The target is a bacterial DUF2778 domain-containing protein: MYRYHQSTGVFERDGVTLFTGYAGHGAGVNNPSLQQQHNVGPLPQGRYTMLQFVAKATKTGLGTIRLQPDPANQMFGRSAFCIHGDNSAHNRSASTGCIIIGRAPDRQAIWNDPDHDVEVVG

The starting design is an 83-residue helical minibinder: SAAAYVREAVRLYRKGDYKKSYEYFAKAAKNGLVDALYAAGLGYANDEKNAGLSDEEKVNYVLSFLSSEYQKKFRDRLLDYIQ

The two are predicted to dock like this:
């Protein structure tokens, strides 16, 4: 089971920290209290399945992982989340809610793991 | 229920049965889980019978399950999502 912590950006596998990234934009970066706010807060807490790996996505670039929320999640009308890379400036502004893990090889390693379950927590 | 359709669609997608997967995602979208439309688009795009279609053609098919108002709302986002 992968787990992403909204407040810290920590991305872990079975309780072991693998990477630190971010999710959200501006004041919403790593801010769980704004998870309901469209294009600002991190993706909402809940269960997700890593459904598809896109080697070269048009808007999000190399190594994009599409996330499917479990129907039990409270999504606040928000949708279309993924794990992708930062922008070329590396200035922590590439997300409107998606999880950013900066290195393409790391995103490939996440996808190559047969465990495609991700839980987002506070 | 729409929730059951999503869970079955995910199971089928992970097995590579993209045709049955996108059909279940589309059922979920018709039954109120409109966000399932994005995964329906992925399943449709990954079905080998659709490999020759443009991204626009794939999006148009998936949107046809929704009313014209929803089609306008989701077109650009769905197109970006499957690319």
């Amino acid at each position: 089971m992968y787990r992403y912590h909204q407040s810290t950006g920590v991305f872990e596998r079975d309780g072991v920290t693998l990477f630190t990234g971010y999710a959200g934009h501006g004041a919403g970066v790593n801010n769980p209290s704004l998870q309901q706010q469209h294009n600002v807060g991190p993706l909402p807490q809940g269960r997700y399945t890593m459904l598809q790996f896109v080697a070269k996505a048009t808007k999000t670039g190399l190594g994009t992982i599409r996330l499917q929320p479990d129907p039990a999640n409270q999504m606040f009308g928000r949708s279309a989340f993924c794990i992708h890379g930062d922008n070329s400036a590396h200035n922590r502004s590439a997300s409107t809610g998606c999880i950013i893990i900066g290195r393409a090889p790391d995103r490939q390693a996440i996808w190559n793991d047969p465990d495609h379950d991700v839980e987002v927590v506070g | 229920s729409a929730a059951a359709y999503v869970r079955e669609a995910v199971r089928l997608y992970r097995k590579g049965d993209y045709k049955k997967s996108y059909e279940y995602f589309a059922k979920a979208a018709k039954n109120g889980l409109v966000d399932a439309l994005y995964a329906a688009g992925l399943g449709y795009a990954n079905d080998e019978k659709n490999a020759g279609l443009s991204d626009e053609e794939k999006v148009n098919y998936v949107l046809s399950f929704l009313s014209s108002e929803y089609q306008k709302k989701f077109r650009d986002r769905l197109l970006d999502y499957i690319q």

The site is a patch of target strands carrying T49, L51, Q52, R66 and Q68, bordered by loops bearing T58 and K59, D70 and P71, and S79 and A80. The binder's helix 1 runs across target P71, T49 and L51, while helix 2 meets L51 and Q68. Helices 3 and 5 cover target R66, S79 and A80, and the binder's C-terminal end reaches T58 and K59. All structures and binding outcomes here are computed, not measured.

The first mutant combines V6L, V10R, F25K and A39S. In the starting design, V6 rests on target P71 and V10 on T49, while F25 lies against L51 and Q68, which A39 only grazes. This variant is predicted to be a much weaker binder, and it has no reliable pose. Putting two positive charges into largely nonpolar packing is a plausible cause, though the four changes cannot be separated.

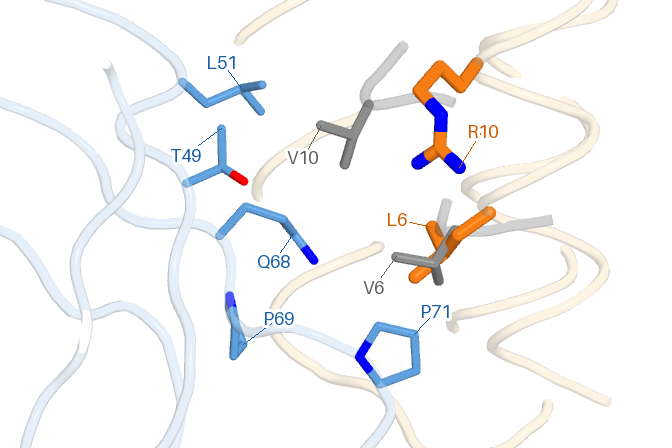
V10R and V6L laid onto the earlier pose, with old side chains gray, new ones orange, and target T49, L51, Q68 and P71 blue. Throughout, dashed lines are the polar contacts of just the one model drawn; some don't hold up in repeat predictions, and the text doesn't count them.

Again from the start come A3F, Y13F, Y38F and N46S. A3 touches target P71, Y13 covers L51, Y38 sits on S79 and A80, and N46 brushes Q52. Taken together, these mutations appear to disfavor modelled binding strongly. No trustworthy placement emerges, so there are no new contacts to read. A phenyl ring may simply be too large for the place alanine occupies.

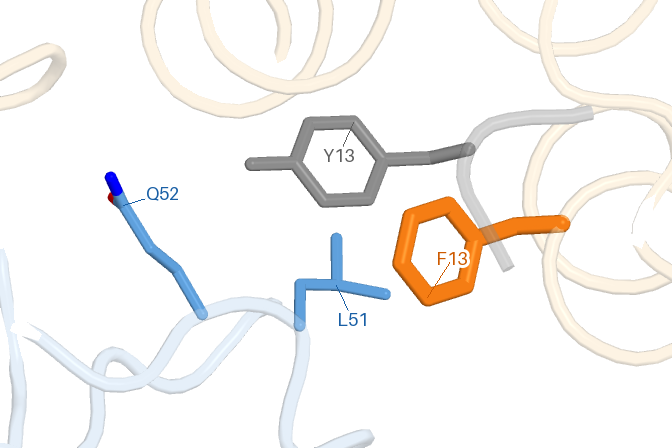
Y13F beside target L51 and Q52.

A3M, R7L, R77L and Q83T alter both ends of the binder. A3 and R7 contact target P71, and R7 also forms a salt bridge with target D70. R77 hydrogen-bonds to the backbone of target S79, and Q83 leans on T58. In sum, the prediction is a large setback, with the binder's position left uncertain. Leucine can make neither of the arginines' polar interactions, which may account for some of the loss.

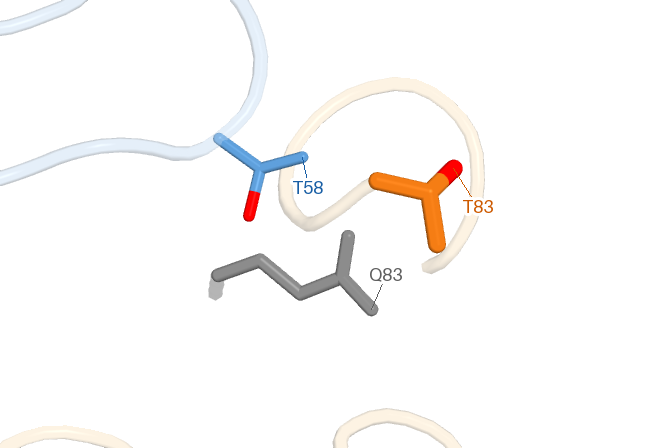
Q83T laid onto the earlier pose, next to target T58.

The next mutant carries A3D, R14H, F25Y and A39Y. A3 lies by target P71, F25 and A39 face L51 and Q68, and R14 skims T49, P114, H116 and D117. Once these mutations are introduced, the predicted interaction weakens sharply and no dependable pose remains. I suspect crowding, since two enlarged side chains would point at the same patch of strand.

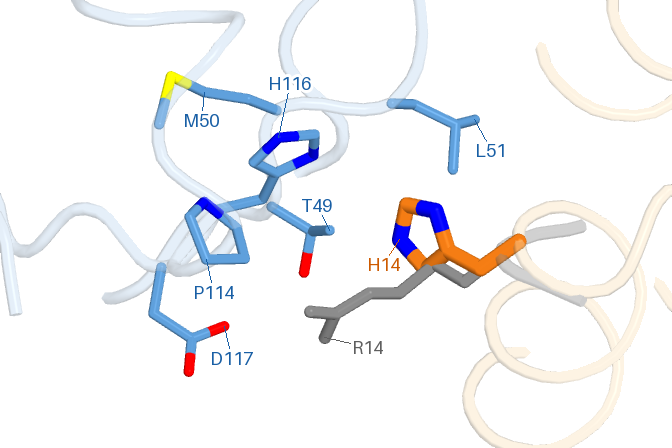
R14H laid onto the earlier pose, among target T49, L51, P114, H116 and D117.

R14K and F25L keep the charge of the residue skirting target H116 and D117, and the hydrophobicity of the one on target L51 and Q68. The computed verdict is a badly impaired binder, which cannot be placed with confidence. Shape may matter as much as chemical class here, with leucine a poor substitute for a flat ring, but the lysine could also contribute.

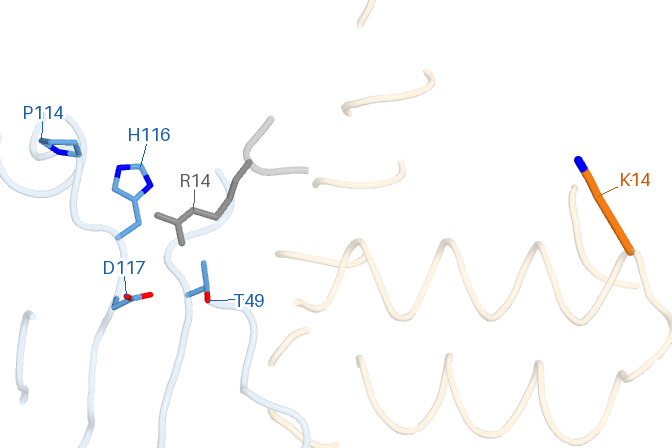
R14K laid onto the earlier pose, near target T49, P114, H116 and D117.

D35A and Y38F remove polar groups from helix 3, where both residues touch target S79 and Y38 also reaches A80. This variant is expected to bind far more weakly than the starting design. Its pose is unresolved, so it is only a guess that this polar loop needs a polar partner.

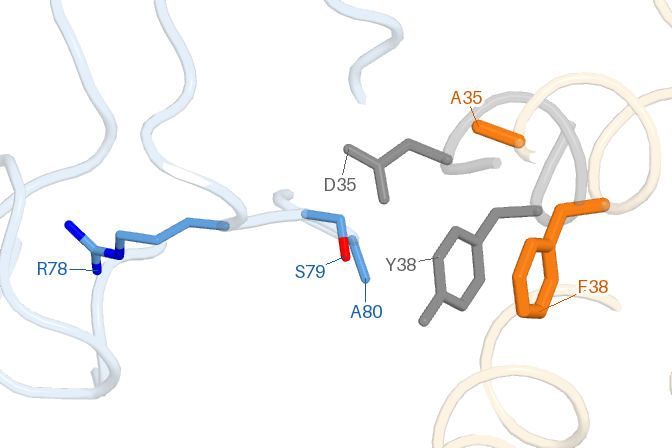
D35A and Y38F laid onto the earlier pose, by target R78, S79 and A80.

Y13M and D35H replace the ring on target L51 and the carboxylate beside target S79. As a pair, they appear to work heavily against predicted binding, again without a credible pose. This mutant shares the loss of D35 with the previous one, hinting that a short acidic side chain suits that spot, although neither tests it alone.

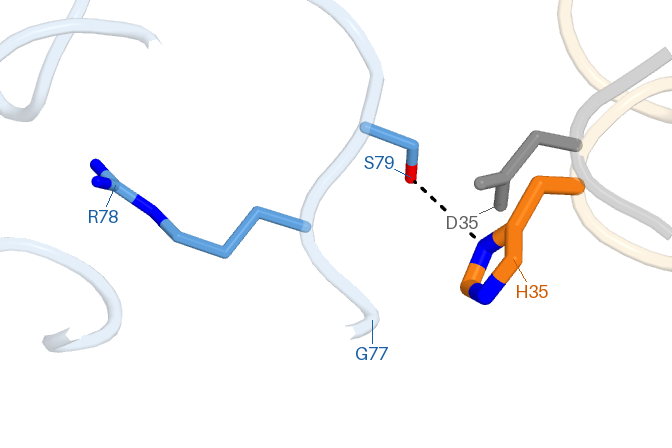
D35H alongside target G77, R78 and S79.

Next are Y13F, A26M, Y38F and G43A. The tyrosines sit on target L51 and on S79 and A80, respectively, whereas A26 and G43 make no consistent contact with the target. With these in place, the modelled interaction strengthens greatly, and this becomes the best design so far. F13 touches target Q52 as well as L51, F38 keeps the tyrosine's contacts, and binder Q83 gains a main-chain hydrogen bond with the backbone of T58. Binder F25 and L42 lose touch with target Q68 and Q52, respectively.

Both phenylalanines already appeared together in a mutant that fared badly, so context matters. M26 may improve the binder's internal packing and A43 may steady helix 3, as alanine favors a helix more than glycine does.

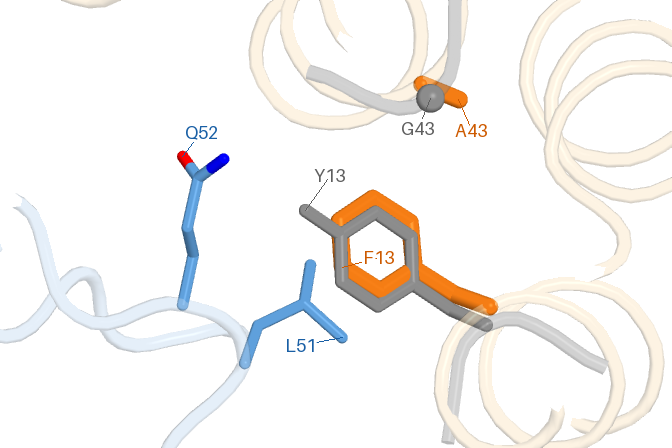
Y13F and G43A with target L51 and Q52.

On that new background come F13V, R14Y, D35L and R77N. F13 covers target L51 and Q52, R14 lightly meets the rim around H116, D35 touches P69 and S79, and R77 hydrogen-bonds to S79. The computed result is a major setback, leaving no convincing pose. Shrinking the ring while removing three charged side chains probably disturbs several parts of the interface at once.

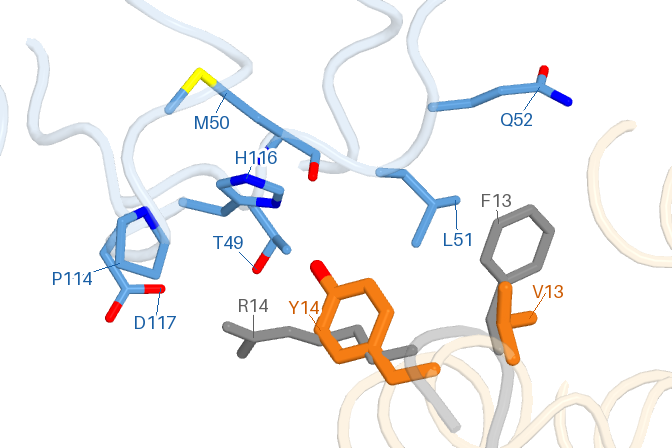
R14Y and F13V laid onto the earlier pose, facing target T49, L51, Q52, H116 and D117.

L33M and A39S change a loop residue with no lasting target contact and an alanine just within reach of target L51 and Q68. The prediction is an improved binder, and both are carried forward. M33 settles on target P71, and S39 hydrogen-bonds to Q68. Binder V6 and F25 also pick up contact with target Q68, and V10 with L51. A flexible thioether suits the proline ring and a small hydroxyl suits the glutamine amide, so either mutation could be responsible.

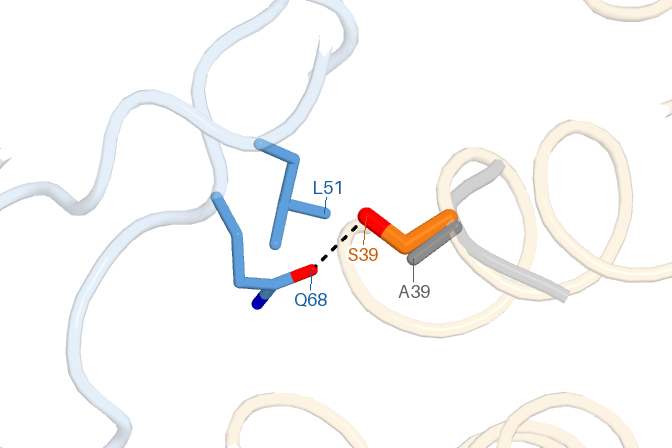
A39S opposite target L51 and Q68.

F25Y and Y81L follow. F25 lies on target L51 and Q68. Y81 nestles against target R66, A80 and C82, hydrogen-bonds to the backbone of target L67 and F81, and uses its own backbone to bond to R66. This variant is predicted to be a far weaker binder than the best design so far. Y25 gains a hydrogen bond to target Q68 but leaves L51, while L81 retains only the R66 contacts. A hydrogen bond from binder D35 to target Q68 also goes. The added bond probably cannot repay the loss of the ring and hydroxyl at position 81 and the packing on L51.

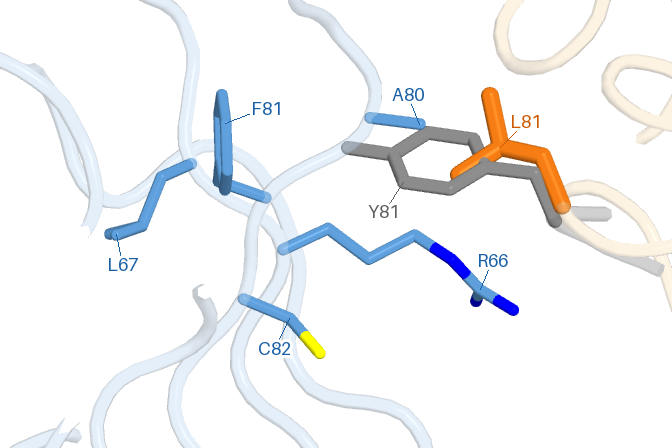
Y81L among target R66, L67, A80, F81 and C82.

Another mutant brings F13Y, M33R, F38D and A43G. F13 contacts target L51 and Q52, M33 contacts P71, and F38 contacts S79 and A80, while A43 has no regular target partner. As a set, these appear to disfavor computed binding. Y13 adds a hydrogen bond to target Q52, R33 stays on P71, and D38 trades the ring's packing for a hydrogen bond to the A80 backbone. Binder R77 loses its bond to the backbone of target S79. Lost packing, and perhaps a looser helix 3, seem to outweigh the new polar contacts.

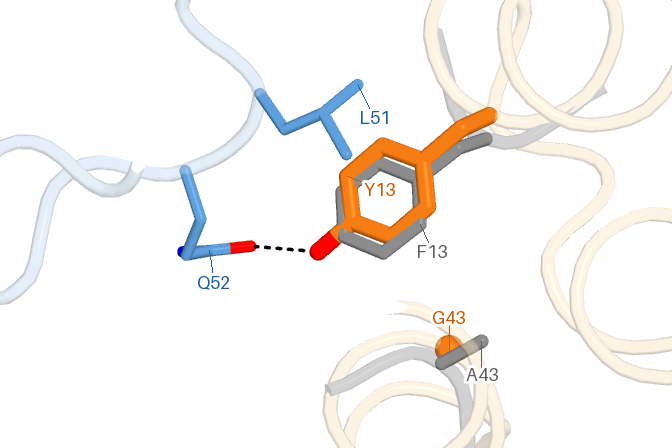
F13Y and A43G near target L51 and Q52.

F13Y, M26A, F38Y and A43G restore four starting residues while keeping M33 and S39. Of the four, only the phenylalanines consistently touch the target, at L51 and Q52 and at S79 and A80. The predicted effect is a large step backward. Y13 keeps only target L51, Y38 packs much as before, and binder V6 and D35 lose contacts with target Q68, although binder D80 gains a salt bridge to K59. These modest changes hardly explain so large a drop, which fits the idea that M26 or A43 supports the binder's fold.

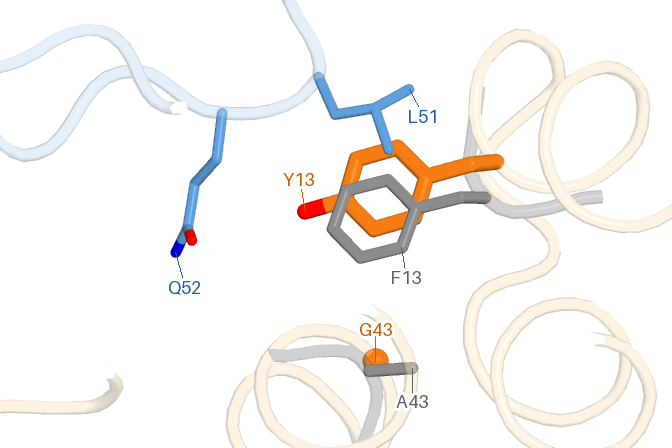
F13Y and A43G shown with target L51 and Q52.

F13M and R77E exchange the ring over target L51 and Q52 and reverse the charge of the residue hydrogen-bonded to target S79. Once they are introduced, the modelled interaction weakens. M13 holds target L51 but not Q52, and E77 touches A80 without bonding to S79. Glutamate cannot donate hydrogen bonds as arginine does, so that loss and the narrower coverage at position 13 are both plausible causes.

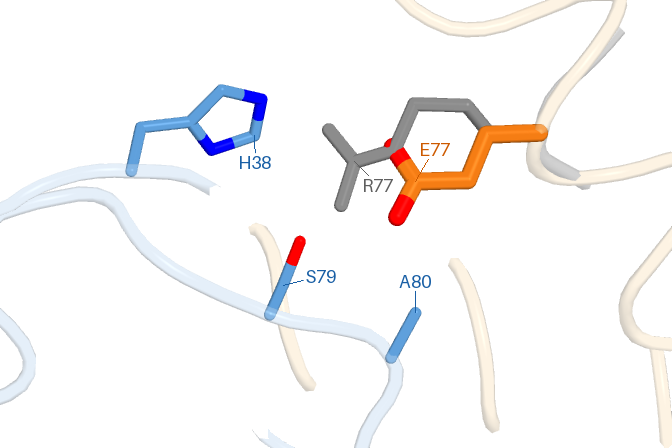
R77E with target H38, S79 and A80.

Then come L37V, F38W, Y70D and R75K. F38 rests on target S79 and A80, and the other three make no persistent target contact. The computed verdict is a better binder, and all four join the best design so far. W38 hydrogen-bonds to target S79 while still lying against A80. Binder D35 and L42 regain target S79 and Q52, respectively, while V6 and D35 lose contacts with Q68, and V10 with L51. An indole offers both an aromatic face and a hydrogen-bond donor, an attractive explanation, though the other mutations may act through the fold.

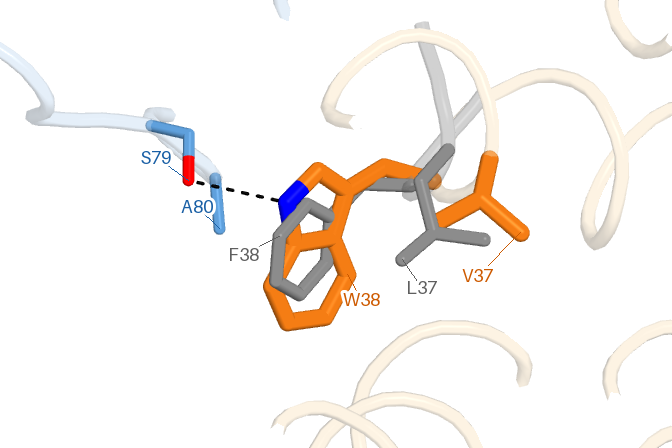
F38W and L37V beside target S79 and A80.

E23R and M33G change a helix 2 residue that has no stable target contact and the loop methionine on target P71. This variant is expected to bind much more weakly than the best design so far. Neither new residue engages the target, and the binder shifts. Its R14 now meets target H116 and its D35 meets P69 and A80, but W38 and N46 lose their hydrogen bonds to target S79 and Q52, and L42 leaves R66. Glycine may both remove an anchor and loosen the loop, though the charge reversal cannot be excluded.

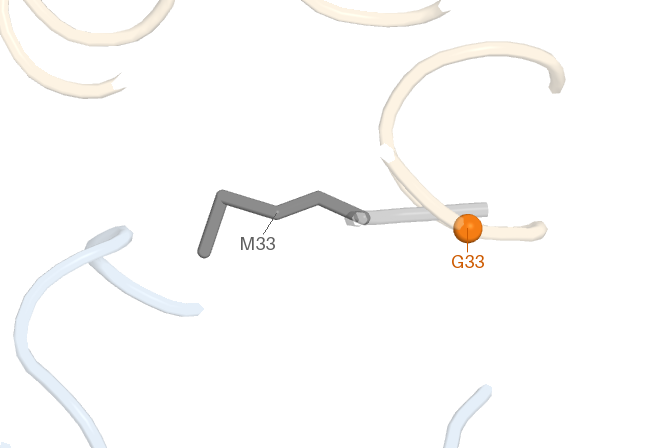
M33G with the old binder laid onto the new pose and no target residue near enough to draw.

The best design overall carries Y13F, A26M, L33M, L37V, Y38W, A39S, G43A, Y70D and R75K. Its interface is modelled with confidence, and it is predicted to bind far better than the start. Its sequence is: SAAAYVREAVRLFRKGDYKKSYEYFMKAAKNGMVDAVWSAGLAYANDEKNAGLSDEEKVNYVLSFLSSEDQKKFKDRLLDYIQ

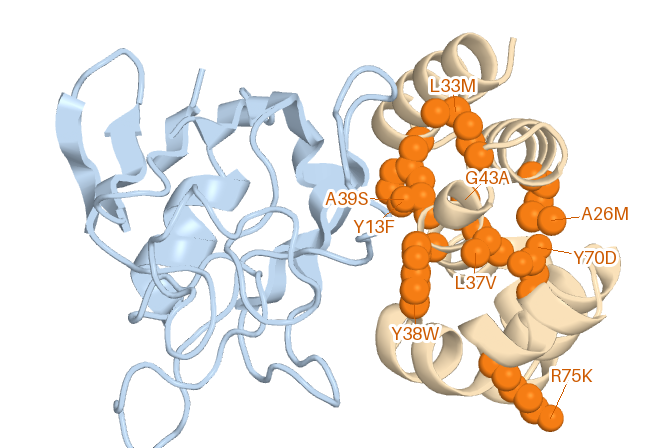
The whole final complex, with the target pale blue, the binder pale orange, and side chains that differ from the start as orange spheres.

For this target, the predictions favor nonpolar cover over L51 and P71, edged with polar contacts. Binder F13 and F25 supply flat rings for target L51, while binder A3, V6 and M33 gather around P71 and V10 covers T49. Small or moderate polar side chains suit the target's glutamines, with binder S39 bonding to Q68 and N46 to Q52, and binder R7 pairs with target D70. The target's S79 and A80 loop appears to prefer an aromatic residue at binder position 38, tryptophan in the best design, with D35 alongside and arginine retained at 77. Binder Y81 and L42 hold target R66, and binder D80 and Q83 reach K59 and T58. M26 and A43 seem worth keeping as internal support.

The predictions disfavor mutants that replace F25, D35, R77 or Y81, enlarge A3, remove the ring at 13 or 38, or put glycine at 33 or 43. Each of those changes came with others, so these are tendencies rather than isolated effects. Most generally, the modelled designs fare better when a new hydrogen bond comes with the aromatic packing preserved than when it comes at that packing's expense.